Biochemist: The target is a HEPN domain-containing protein: MADPYVEVLRRRSLGFLDNAKDSFQRGDYDLTLFHIEQFLQLYLKHLLYKKIGAYPKSHSLTLLFKEVQKVYANDALSEFYSKNLETVNLLEDVYITSRYLPREYDRELAERLLKFAEKALEVLKWPERR

The starting binder is a nanobody, numbered sequentially along its chain: QVQLVESGGGLVQAGGSLRLSCAASGFTVSDNIMYWYRQAPGKEREWVAAIGGPRGRTRYADSVKGRFTISRDNAKNTVYLQMNSLKPEDTAVYYCNVILLGRDGIVRDYWGQGTQVTVSA

Backbone model:
Amino acid sequence: MADPYVEVLRRRSLGFLDNAKDSFQRGDYDLTLFHIEQFLQLYLKHLLYKKIGAYPKSHSLTLLFKEVQKVYANDALSEFYSKNLETVNLLEDVYITSRYLPREYDRELAERLLKFAEKALEVLKWPERR
Amino acid sequence: QVQLVESGGGLVQAGGSLRLSCAASGFTVSDNIMYWYRQAPGKEREWVAAIGGPRGRTRYADSVKGRFTISRDNAKNTVYLQMNSLKPEDTAVYYCNVILLGRDGIVRDYWGQGTQVTVSA
């Protein structure tokens, strides 16, 4: 294994997805969405670190998705991102506003975002696929 | 204000070398992933090389591996592309690129004006 930090980032990101599922089962939908955002942020940084040994300081999901698209040149990933722009923007808003404006999100939204996160993982774990 | 200014392009014979520079302002090069792209007439813009991280790790398109070297001088906030063993198919406008999150919260691609590289047979 060339750089153990690649695996650390991967494991941490998947841990956030597991935490999102656990939070959902407990009915904590605010925390569900927070953990989904953290999962995506860290998984995208994992992909960048794996490919080029670096990632930007930014926490923006939009920026991270665009960086991954530039480095991997994966059509399926690009299509997934463009089809889900509204969902990505929602998750980014959760991250930006989480410390000031606690919002109560309902079960239906949290369930939809968990399904989105699982689909995102399927696309992202094959970043070299054309 | 974000600005990228490429320089160092020109006309060179096949087998020759050129060094491109990208002077950056309005952001810190070492905080970001910096890219070189190129666009030949009638073709899509294609990725050439990237540099990022504290160690300045680098990646290259297969078509340029072993011939091109991306580097940076963080003190000058400048990125370079050393191009050796140039081929006619390297003829293109070369662009420096960065993606930044603006203070307005909008993520934007920033591109320089480009510098022309022409490689004659």
């Amino acid at each position: 294994m060339a750089d153990p930090y690649v695996e650390v980032l991967r494991r941490r990101s998947l841990g956030f997805l597991d935490n999102a599922k656990d939070s959902f089962q407990r009915g904590d939908y605010d925390l569900t969405l927070f953990h989904i955002e953290q999962f995506l942020q860290l998984y995208l940084k994992h992909l960048l670190y794996k490919k080029i040994g670096a990632y930007p300081k930014s926490h923006s999901l939009t920026l991270l998705f665009k960086e991954v698209q530039k480095v991997y040149a994966n059509d399926a990933l690009s299509e997934f991102y463009s089809k889900n722009l509204e969902t990505v923007n929602l998750l980014e808003d959760v991250y930006i506003t989480s410390r000031y404006l606690p919002r109560e999100y309902d079960r239906e939204l949290a369930e939809r975002l968990l399904k989105f996160a699982e689909k995102a993982l399927e696309v992202l774990k094959w970043p070299e696929r054309r | 204000q974000v600005q990228l200014v490429e320089s160092g392009g020109g006309l060179v014979q096949a087998g020759g070398s050129l060094r491109l520079s990208c002077a950056a302002s309005g952001f810190t090069v070492s905080d970001n992933i910096m890219y070189w792209y190129r666009q030949a007439p009638g073709k899509e813009r294609e990725w050439v090389a990237a540099i990022g991280g504290p160690r300045g790790r680098t990646r290259y398109a297969d078509s340029v591996k072993g011939r091109f070297t991306i580097s940076r001088d963080n003190a000058k906030n400048t990125v370079y592309l050393q191009m050796n063993s140039l081929k006619p198919e390297d003829t293109a406008v070369y662009y420096c690129n960065v993606i930044l999150l603006g203070r307005d919260g909008i993520v934007r691609d920033y591109w320089g004006q480009g510098t022309q590289v022409t490689v004659s047979a």

Structural biologist: Every structure and binding outcome here is a prediction from a modelled interface, not a measurement.

Biochemist: Would you expect the binder edits Y35->R and G52->T to destabilise the complex?

Structural biologist: Yes, it is likely destabilised. In CDR1, Y35 hydrogen-bonds to target E67 and lies against E67, K70 and V71, while G52 in CDR2 grazes target A54. Arginine puts a positive charge near that lysine, and threonine may crowd its site. The mutant has no reliable pose, so both explanations are inferences.

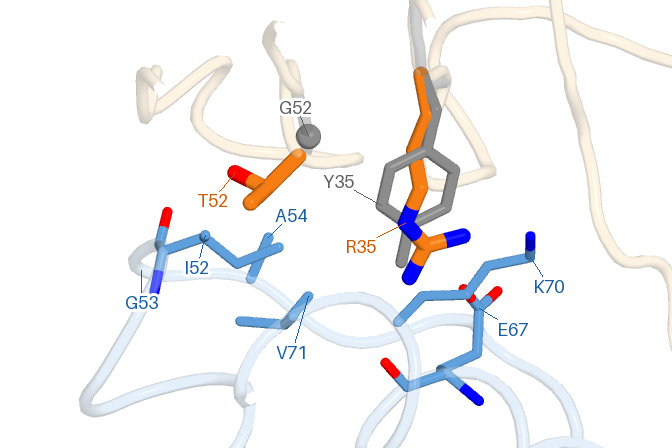
Y35->R and G52->T on the earlier pose, with old side chains gray, new ones orange and target residues, including A54, E67 and K70, blue. The close-ups each come from a single predicted structure, whose polar contacts are dashed; the text counts only contacts that most of the models share.

Biochemist: Good or bad for binding: I33->K with I99->Y?

Structural biologist: Bad, by prediction. I33 in CDR1 rests on target L48, I52 and E67, and I99 in CDR3 on target L63, K66, E67 and K70. The mutant's placement is uncertain, but lysine would bring charge into a partly greasy patch, and tyrosine may be too bulky against the target helix.

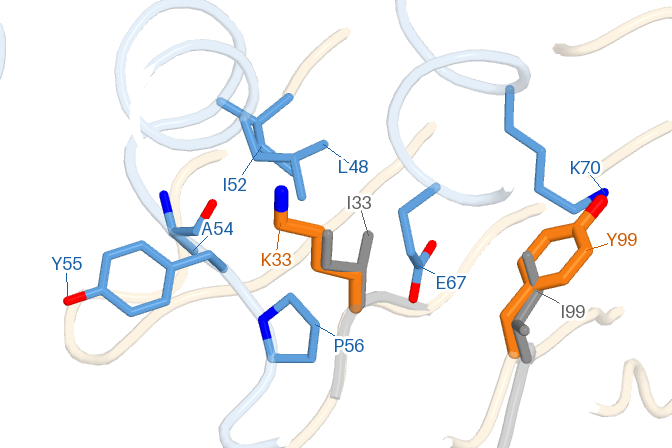
I33->K and I99->Y on the earlier pose, near target L48, I52, E67 and K70.

Biochemist: What would you expect if G52->N and L101->R were applied to the binder?

Structural biologist: Expect weaker binding, likely. G52 only brushes target A54, and L101 in CDR3 skims target S58, S60 and L63. Such light contacts hardly explain the loss, and there is no dependable pose to show what the larger polar replacements do.

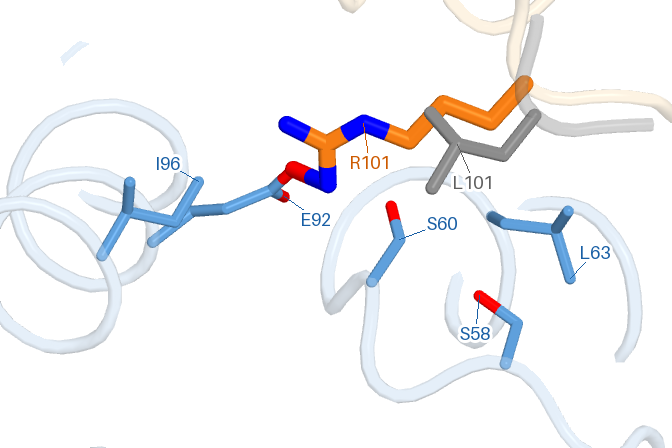
L101->R with target S58, S60, L63, E92 and I96.

Biochemist: What is your best estimate for G53->A with D109->R: is binding strengthened, weakened or preserved?

Structural biologist: Weakened, by this estimate. D109 in CDR3 forms a salt bridge with target K70, so arginine could turn attraction into repulsion. G53 in CDR2 has only a glancing contact with target A54, though alanine could constrain the loop. The mutant's contacts remain unresolved.

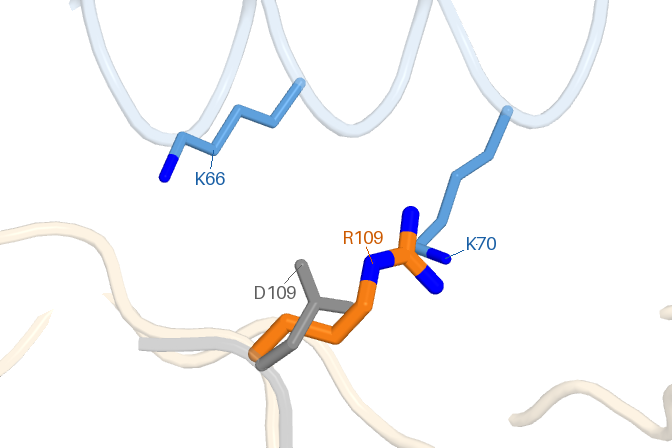
D109->R on the earlier pose, beside target K66 and K70.

Biochemist: Would Y35->Q with I99->W destabilise the complex?

Structural biologist: Yes, it likely would, so the starting design remains the template. Both original residues press against target E67 and K70. Glutamine can hydrogen-bond but lacks tyrosine's reach and flat ring, while tryptophan needs much more room than isoleucine. Poor fit is plausible, although no convincing pose emerges.

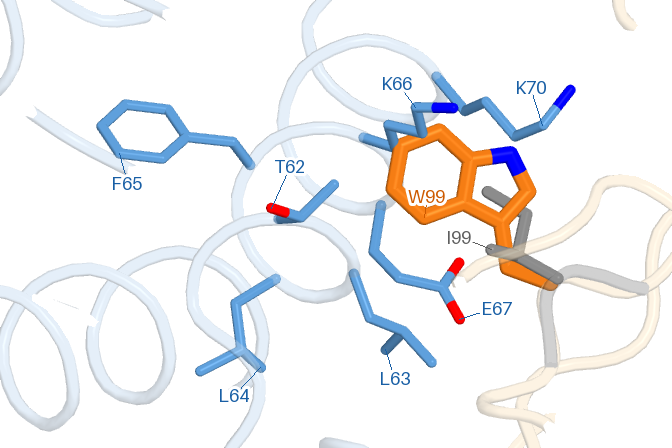
I99->W on the earlier pose, against target L63, K66, E67 and K70.

Biochemist: Is N32->S with L100->T good or bad for binding?

Structural biologist: Good, with a large predicted gain, and this mutant becomes the template. Position 32 in CDR1 has no lasting target contact before or after, and position 100 in CDR3 still just grazes target L63.

The changes appear elsewhere. Binder D31 trades its salt bridge with target K57 for a hydrogen bond between their backbones, and binder I33 shifts from target L48 to P56. Binder R57 gains a hydrogen bond to target Y49, while framework Y37 loses one to target K70. The smaller side chains may let the loops settle differently, but neither edit can take the credit alone.

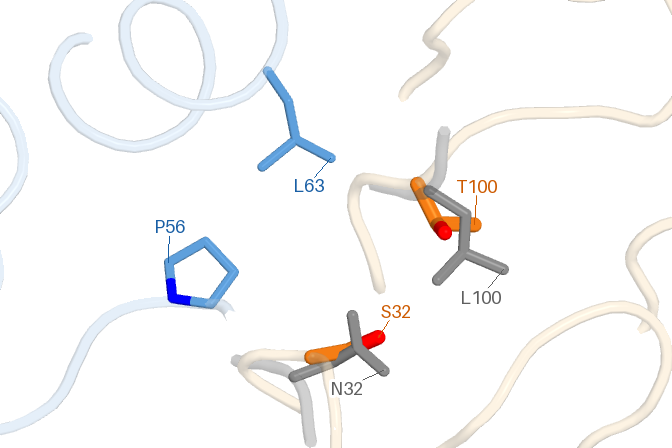
L100->T and N32->S with target P56 and L63.

Biochemist: What would you expect from R59->L and V107->D?

Structural biologist: Expect much weaker binding, probably. R59 in CDR2 hydrogen-bonds to the backbone of target K51 and leans on I52, and a leucine side chain cannot make that bond. V107 in CDR3 sits against target T62, L63 and K66, where aspartate might pay heavily for shedding water. The mutant cannot be placed with confidence.

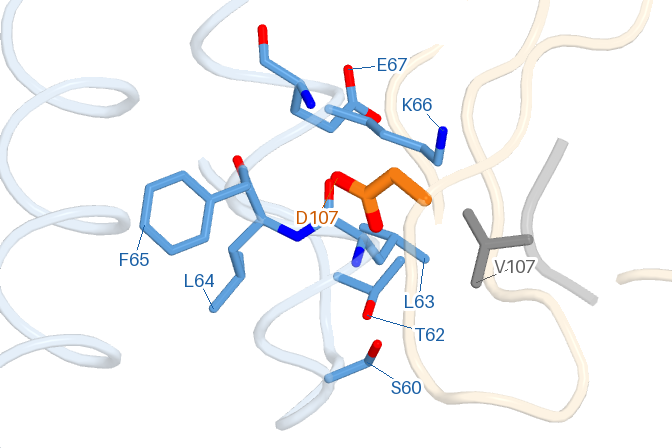
V107->D on the earlier pose, near target T62, L63 and K66.

Biochemist: By your estimate, does R55->W with G56->A strengthen, weaken or preserve binding?

Structural biologist: It strengthens predicted binding, and both edits enter the template. Neither CDR2 position holds a steady target contact before or after, so contacts do not explain the gain. Alanine allows fewer backbone shapes than glycine and might steady the loop, but that is conjecture.

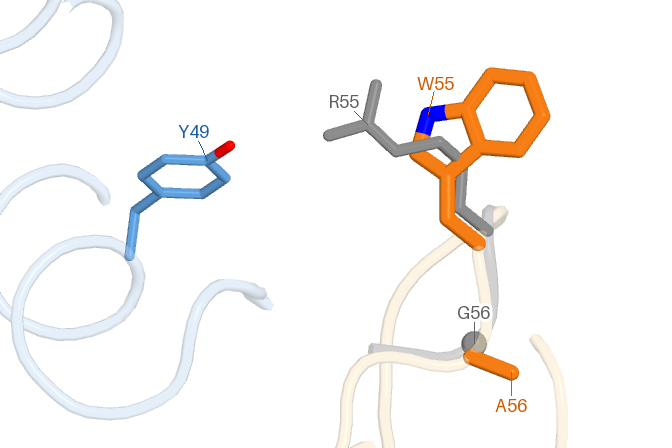
R55->W and G56->A with target Y49.

Biochemist: Would you expect Y35->F and R57->N to destabilise the complex?

Structural biologist: Yes, it is likely destabilised. F35 keeps the packing against target K70 and V71 but, lacking the hydroxyl, loses the hydrogen bond to E67. In CDR2, N57 gives up arginine's salt bridge to target D3 and hydrogen bond to Y49. It stays against target G53 and gains a hydrogen bond to that backbone. The new bond apparently does not compensate, though I cannot apportion the loss between the edits.

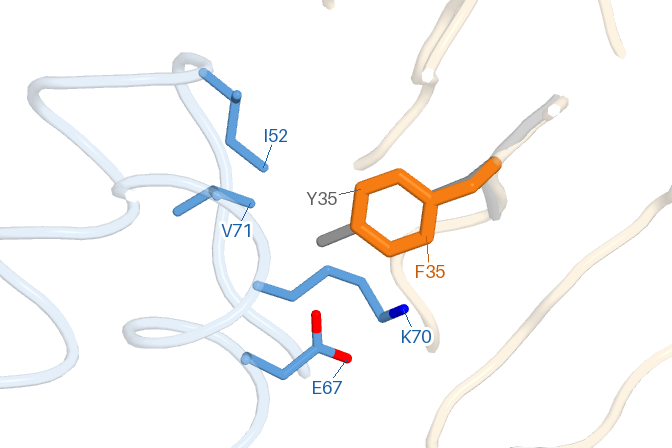
Y35->F with target I52, E67, K70 and V71.

Biochemist: Good or bad: Y35->I, R57->L, I99->V and L101->I together?

Structural biologist: Very bad, by prediction, with no trustworthy pose. Hydrocarbon side chains cannot reproduce the bond from Y35 to target E67, or those from R57 to target D3 and Y49. Valine also shortens binder position 99, which lies across target K66, E67 and K70. L101 has only a faint contact with target L63 to lose.

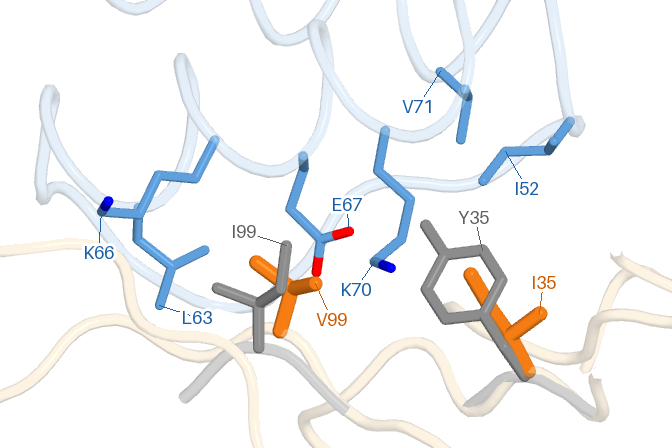
I99->V and Y35->I on the earlier pose, near target K66, E67, K70 and V71.

Biochemist: What would you expect with Y35->F, R59->G, I99->V and L101->Q?

Structural biologist: Expect far weaker binding, likely. The edits remove the Y35 hydroxyl that binds target E67 and the whole R59 side chain that meets target K51 and I52. They also trim binder I99 and put a polar group near target L63. Several losses may add up, but the new arrangement is too uncertain to tell.

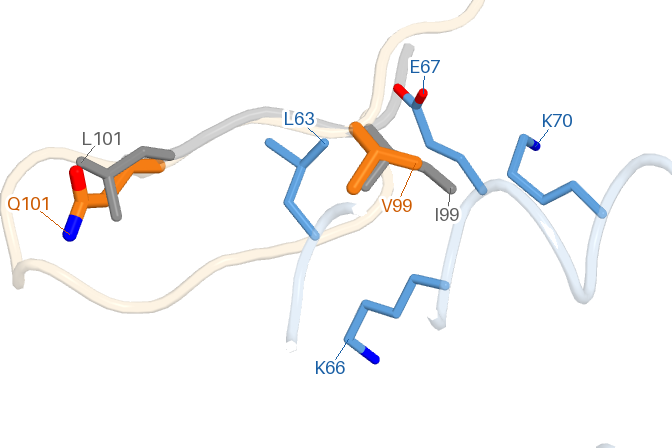
I99->V and L101->Q with target L63, K66, E67 and K70.

Biochemist: Could you estimate whether G52->A, W55->R, L101->E and I106->R strengthen, weaken or preserve binding?

Structural biologist: They strengthen it, by this estimate, and this mutant is the new template. Binder A52 keeps a light touch on target A54 and adds one on target I52, a suitable neighbour for a methyl group. E101 loses leucine's slight contact with target L63, while binder position 55 and CDR3 position 106 still have no regular partner.

Meanwhile, binder I33 loses packing against target Y55, and binder R57 loses its bonds to target D3 and Y49, so those appear dispensable. The contacts leave the gain largely unexplained.

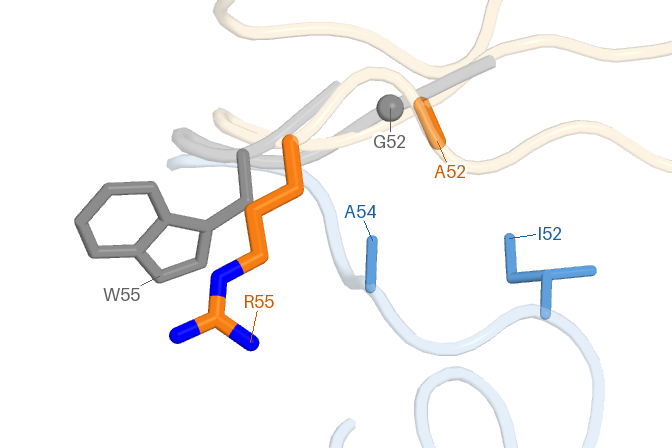
G52->A and W55->R with target I52 and A54.

Biochemist: Would Y35->I with A52->W destabilise the complex?

Structural biologist: Yes, likely by a wide margin. Isoleucine removes the Y35 hydrogen bond to target E67 and the ring resting on K70. Tryptophan puts a large double ring where alanine just reaches target I52 and A54. Crowding is a reasonable guess, with no firm pose to confirm it.

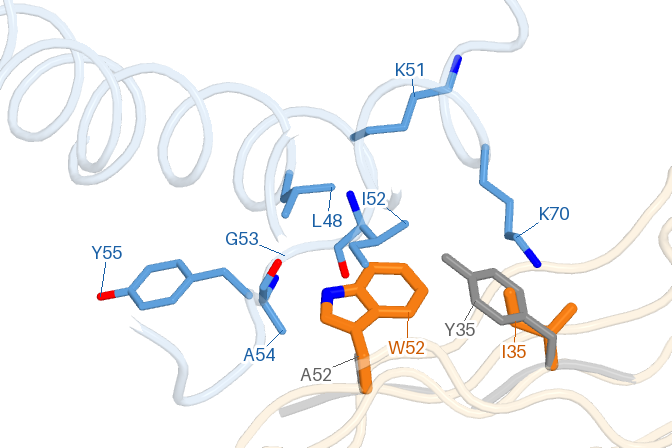
A52->W and Y35->I on the earlier pose, near target I52, A54 and K70.

Biochemist: Good or bad for binding: I99->K with V107->H?

Structural biologist: Bad, with a large predicted loss. I99 and V107 together cover target T62, L63, K66, E67 and K70. Lysines offer hydrocarbon stems that can suit aliphatic partners, whereas K99 would bring its own positive charge close to theirs. Histidine is also bulkier and more polar than valine. Where this mutant would sit is unclear.

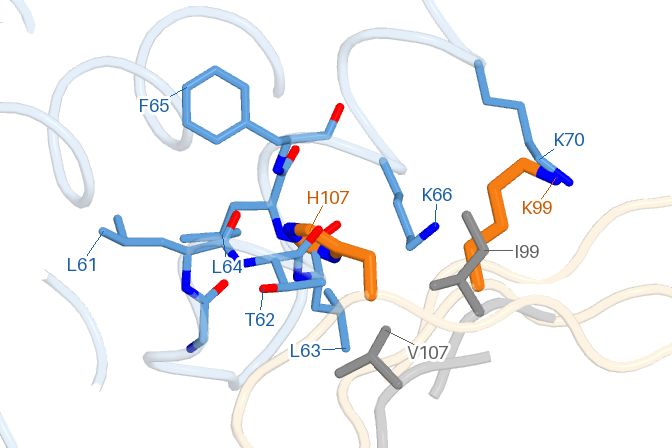
V107->H and I99->K on the earlier pose, against target T62, L63, K66 and K70.

Biochemist: What would you expect if the binder carried D31->Y and Y35->M?

Structural biologist: Expect much weaker binding, probably, and a different pose. In CDR1, D31 lies against target K57 with their backbones hydrogen-bonded, but Y31 finds no lasting partner. M35 meets target I52 in place of tyrosine's contacts with E67 and K70. Any residue here could in principle offer a backbone bond, so its loss suggests that loop placement matters.

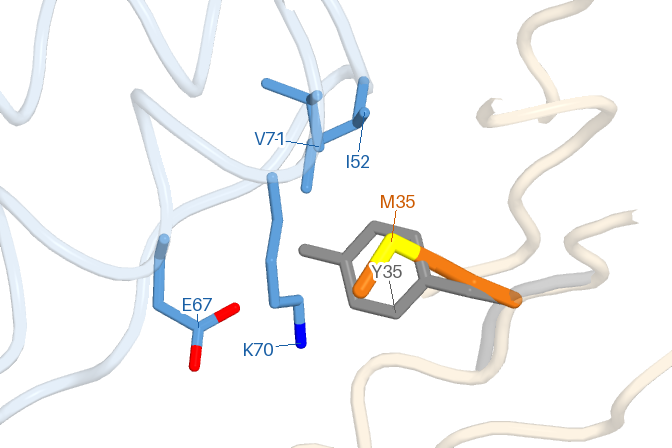
Y35->M, with the old binder laid onto the new pose, near target I52, E67, K70 and V71.

Biochemist: Your best estimate for A52->Y, R57->N, R59->Y and N97->E: stronger, weaker or preserved?

Structural biologist: Far weaker, by this estimate. The original CDR2 residues meet the target stretch from K51 to A54, where the tyrosines may be hard to fit and the bond from R59 to the K51 backbone is at risk. N97 in CDR3 hydrogen-bonds to target K70. Glutamate could pair with that lysine, but it does not rescue this combination, which has no credible pose.

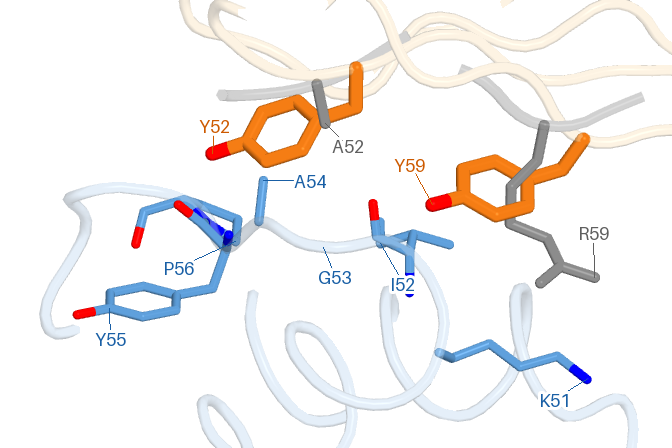
R59->Y and A52->Y with target K51, I52, G53 and A54.

Biochemist: Would you expect V29->I, S32->P, R55->E and T100->L to destabilise the complex?

Structural biologist: Yes, it is likely destabilised a great deal. Binder positions 29 in CDR1 and 55 in CDR2 have no steady partner either way, while P32 and L100 lose light contacts with target P56 and L63, respectively. Binder Y35 gains packing against target E67, and Y37 bonds to the backbone of target K70, but binder D31 lets go of target K57 entirely. Proline may distort the backbone beside D31, although the other edits could contribute.

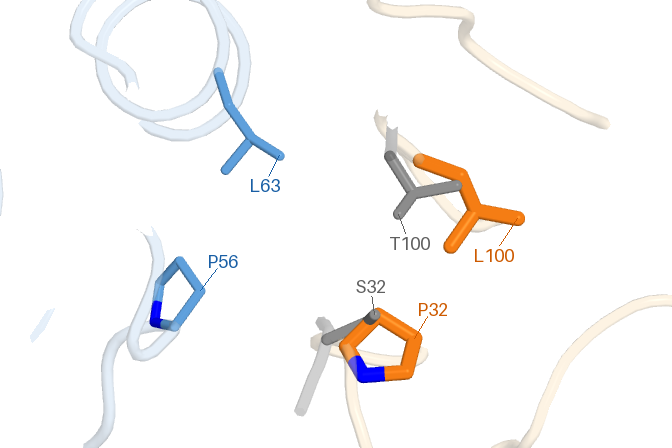
T100->L and S32->P with target P56 and L63.

Biochemist: Is N97->P with I99->D good or bad for binding?

Structural biologist: Very bad, by prediction. Proline cannot replace the side-chain hydrogen bonding of N97, which engages target K70, and may bend the base of CDR3. Aspartate removes the hydrophobic surface that I99 lays against target K66, E67 and K70. No secure pose results, so the nearby lysines are no guarantee that an acid will help.

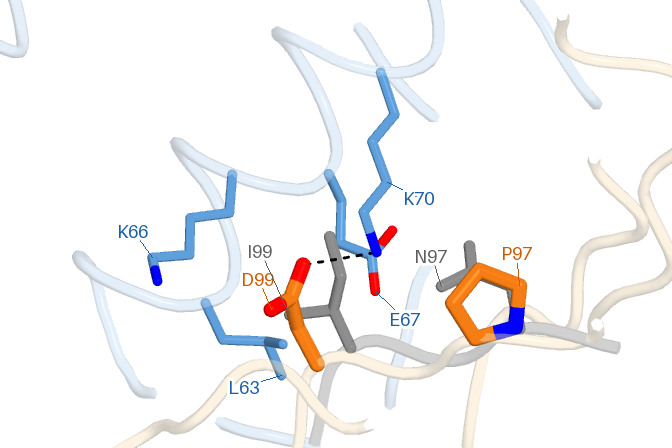
I99->D and N97->P with target L63, K66, E67 and K70.

Biochemist: Which design is best overall?

Structural biologist: The current template, which is predicted to bind far better than the start and has a confidently modelled interface. It carries N32->S, G52->A, G56->A, L100->T, L101->E and I106->R, with position 55 back to arginine.

Its sequence is: QVQLVESGGGLVQAGGSLRLSCAASGFTVSDSIMYWYRQAPGKEREWVAAIAGPRARTRYADSVKGRFTISRDNAKNTVYLQMNSLKPEDTAVYYCNVITEGRDGRVRDYWGQGTQVTVSA

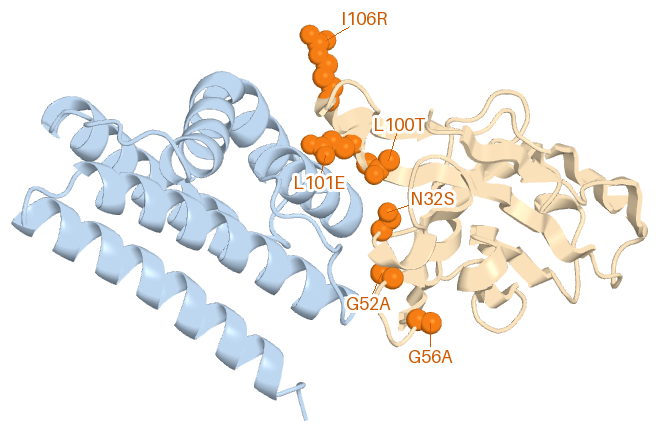
The whole final complex, with the target pale blue, the binder pale orange and side chains that differ from the start as orange spheres.

Biochemist: What does this target want from a binder?

Structural biologist: The predictions favor surrounding target K70 with rings at binder Y35 and Y37, a hydrogen-bond acceptor at N97 and an acid at D109, while the Y35 hydroxyl binds target E67. They favor medium-sized branched hydrophobic residues too: I33 against target I52, P56 and E67, and I99 and V107 along the target helix from T62 to K70. Binder D31 and R59 bond to the target backbone at K57 and K51, respectively, and binder R57 rests on target G53.

The predicted gains come from edits around these contacts, and leave small residues at binder positions 32, 52, 56 and 100. The predictions disfavor mutants that replace Y35 or I99, add charge at 33 or 107, reverse it at 109, go beyond alanine at 52, or put proline at 32 or 97. Because every mutant combines edits, each single-position preference remains an inference.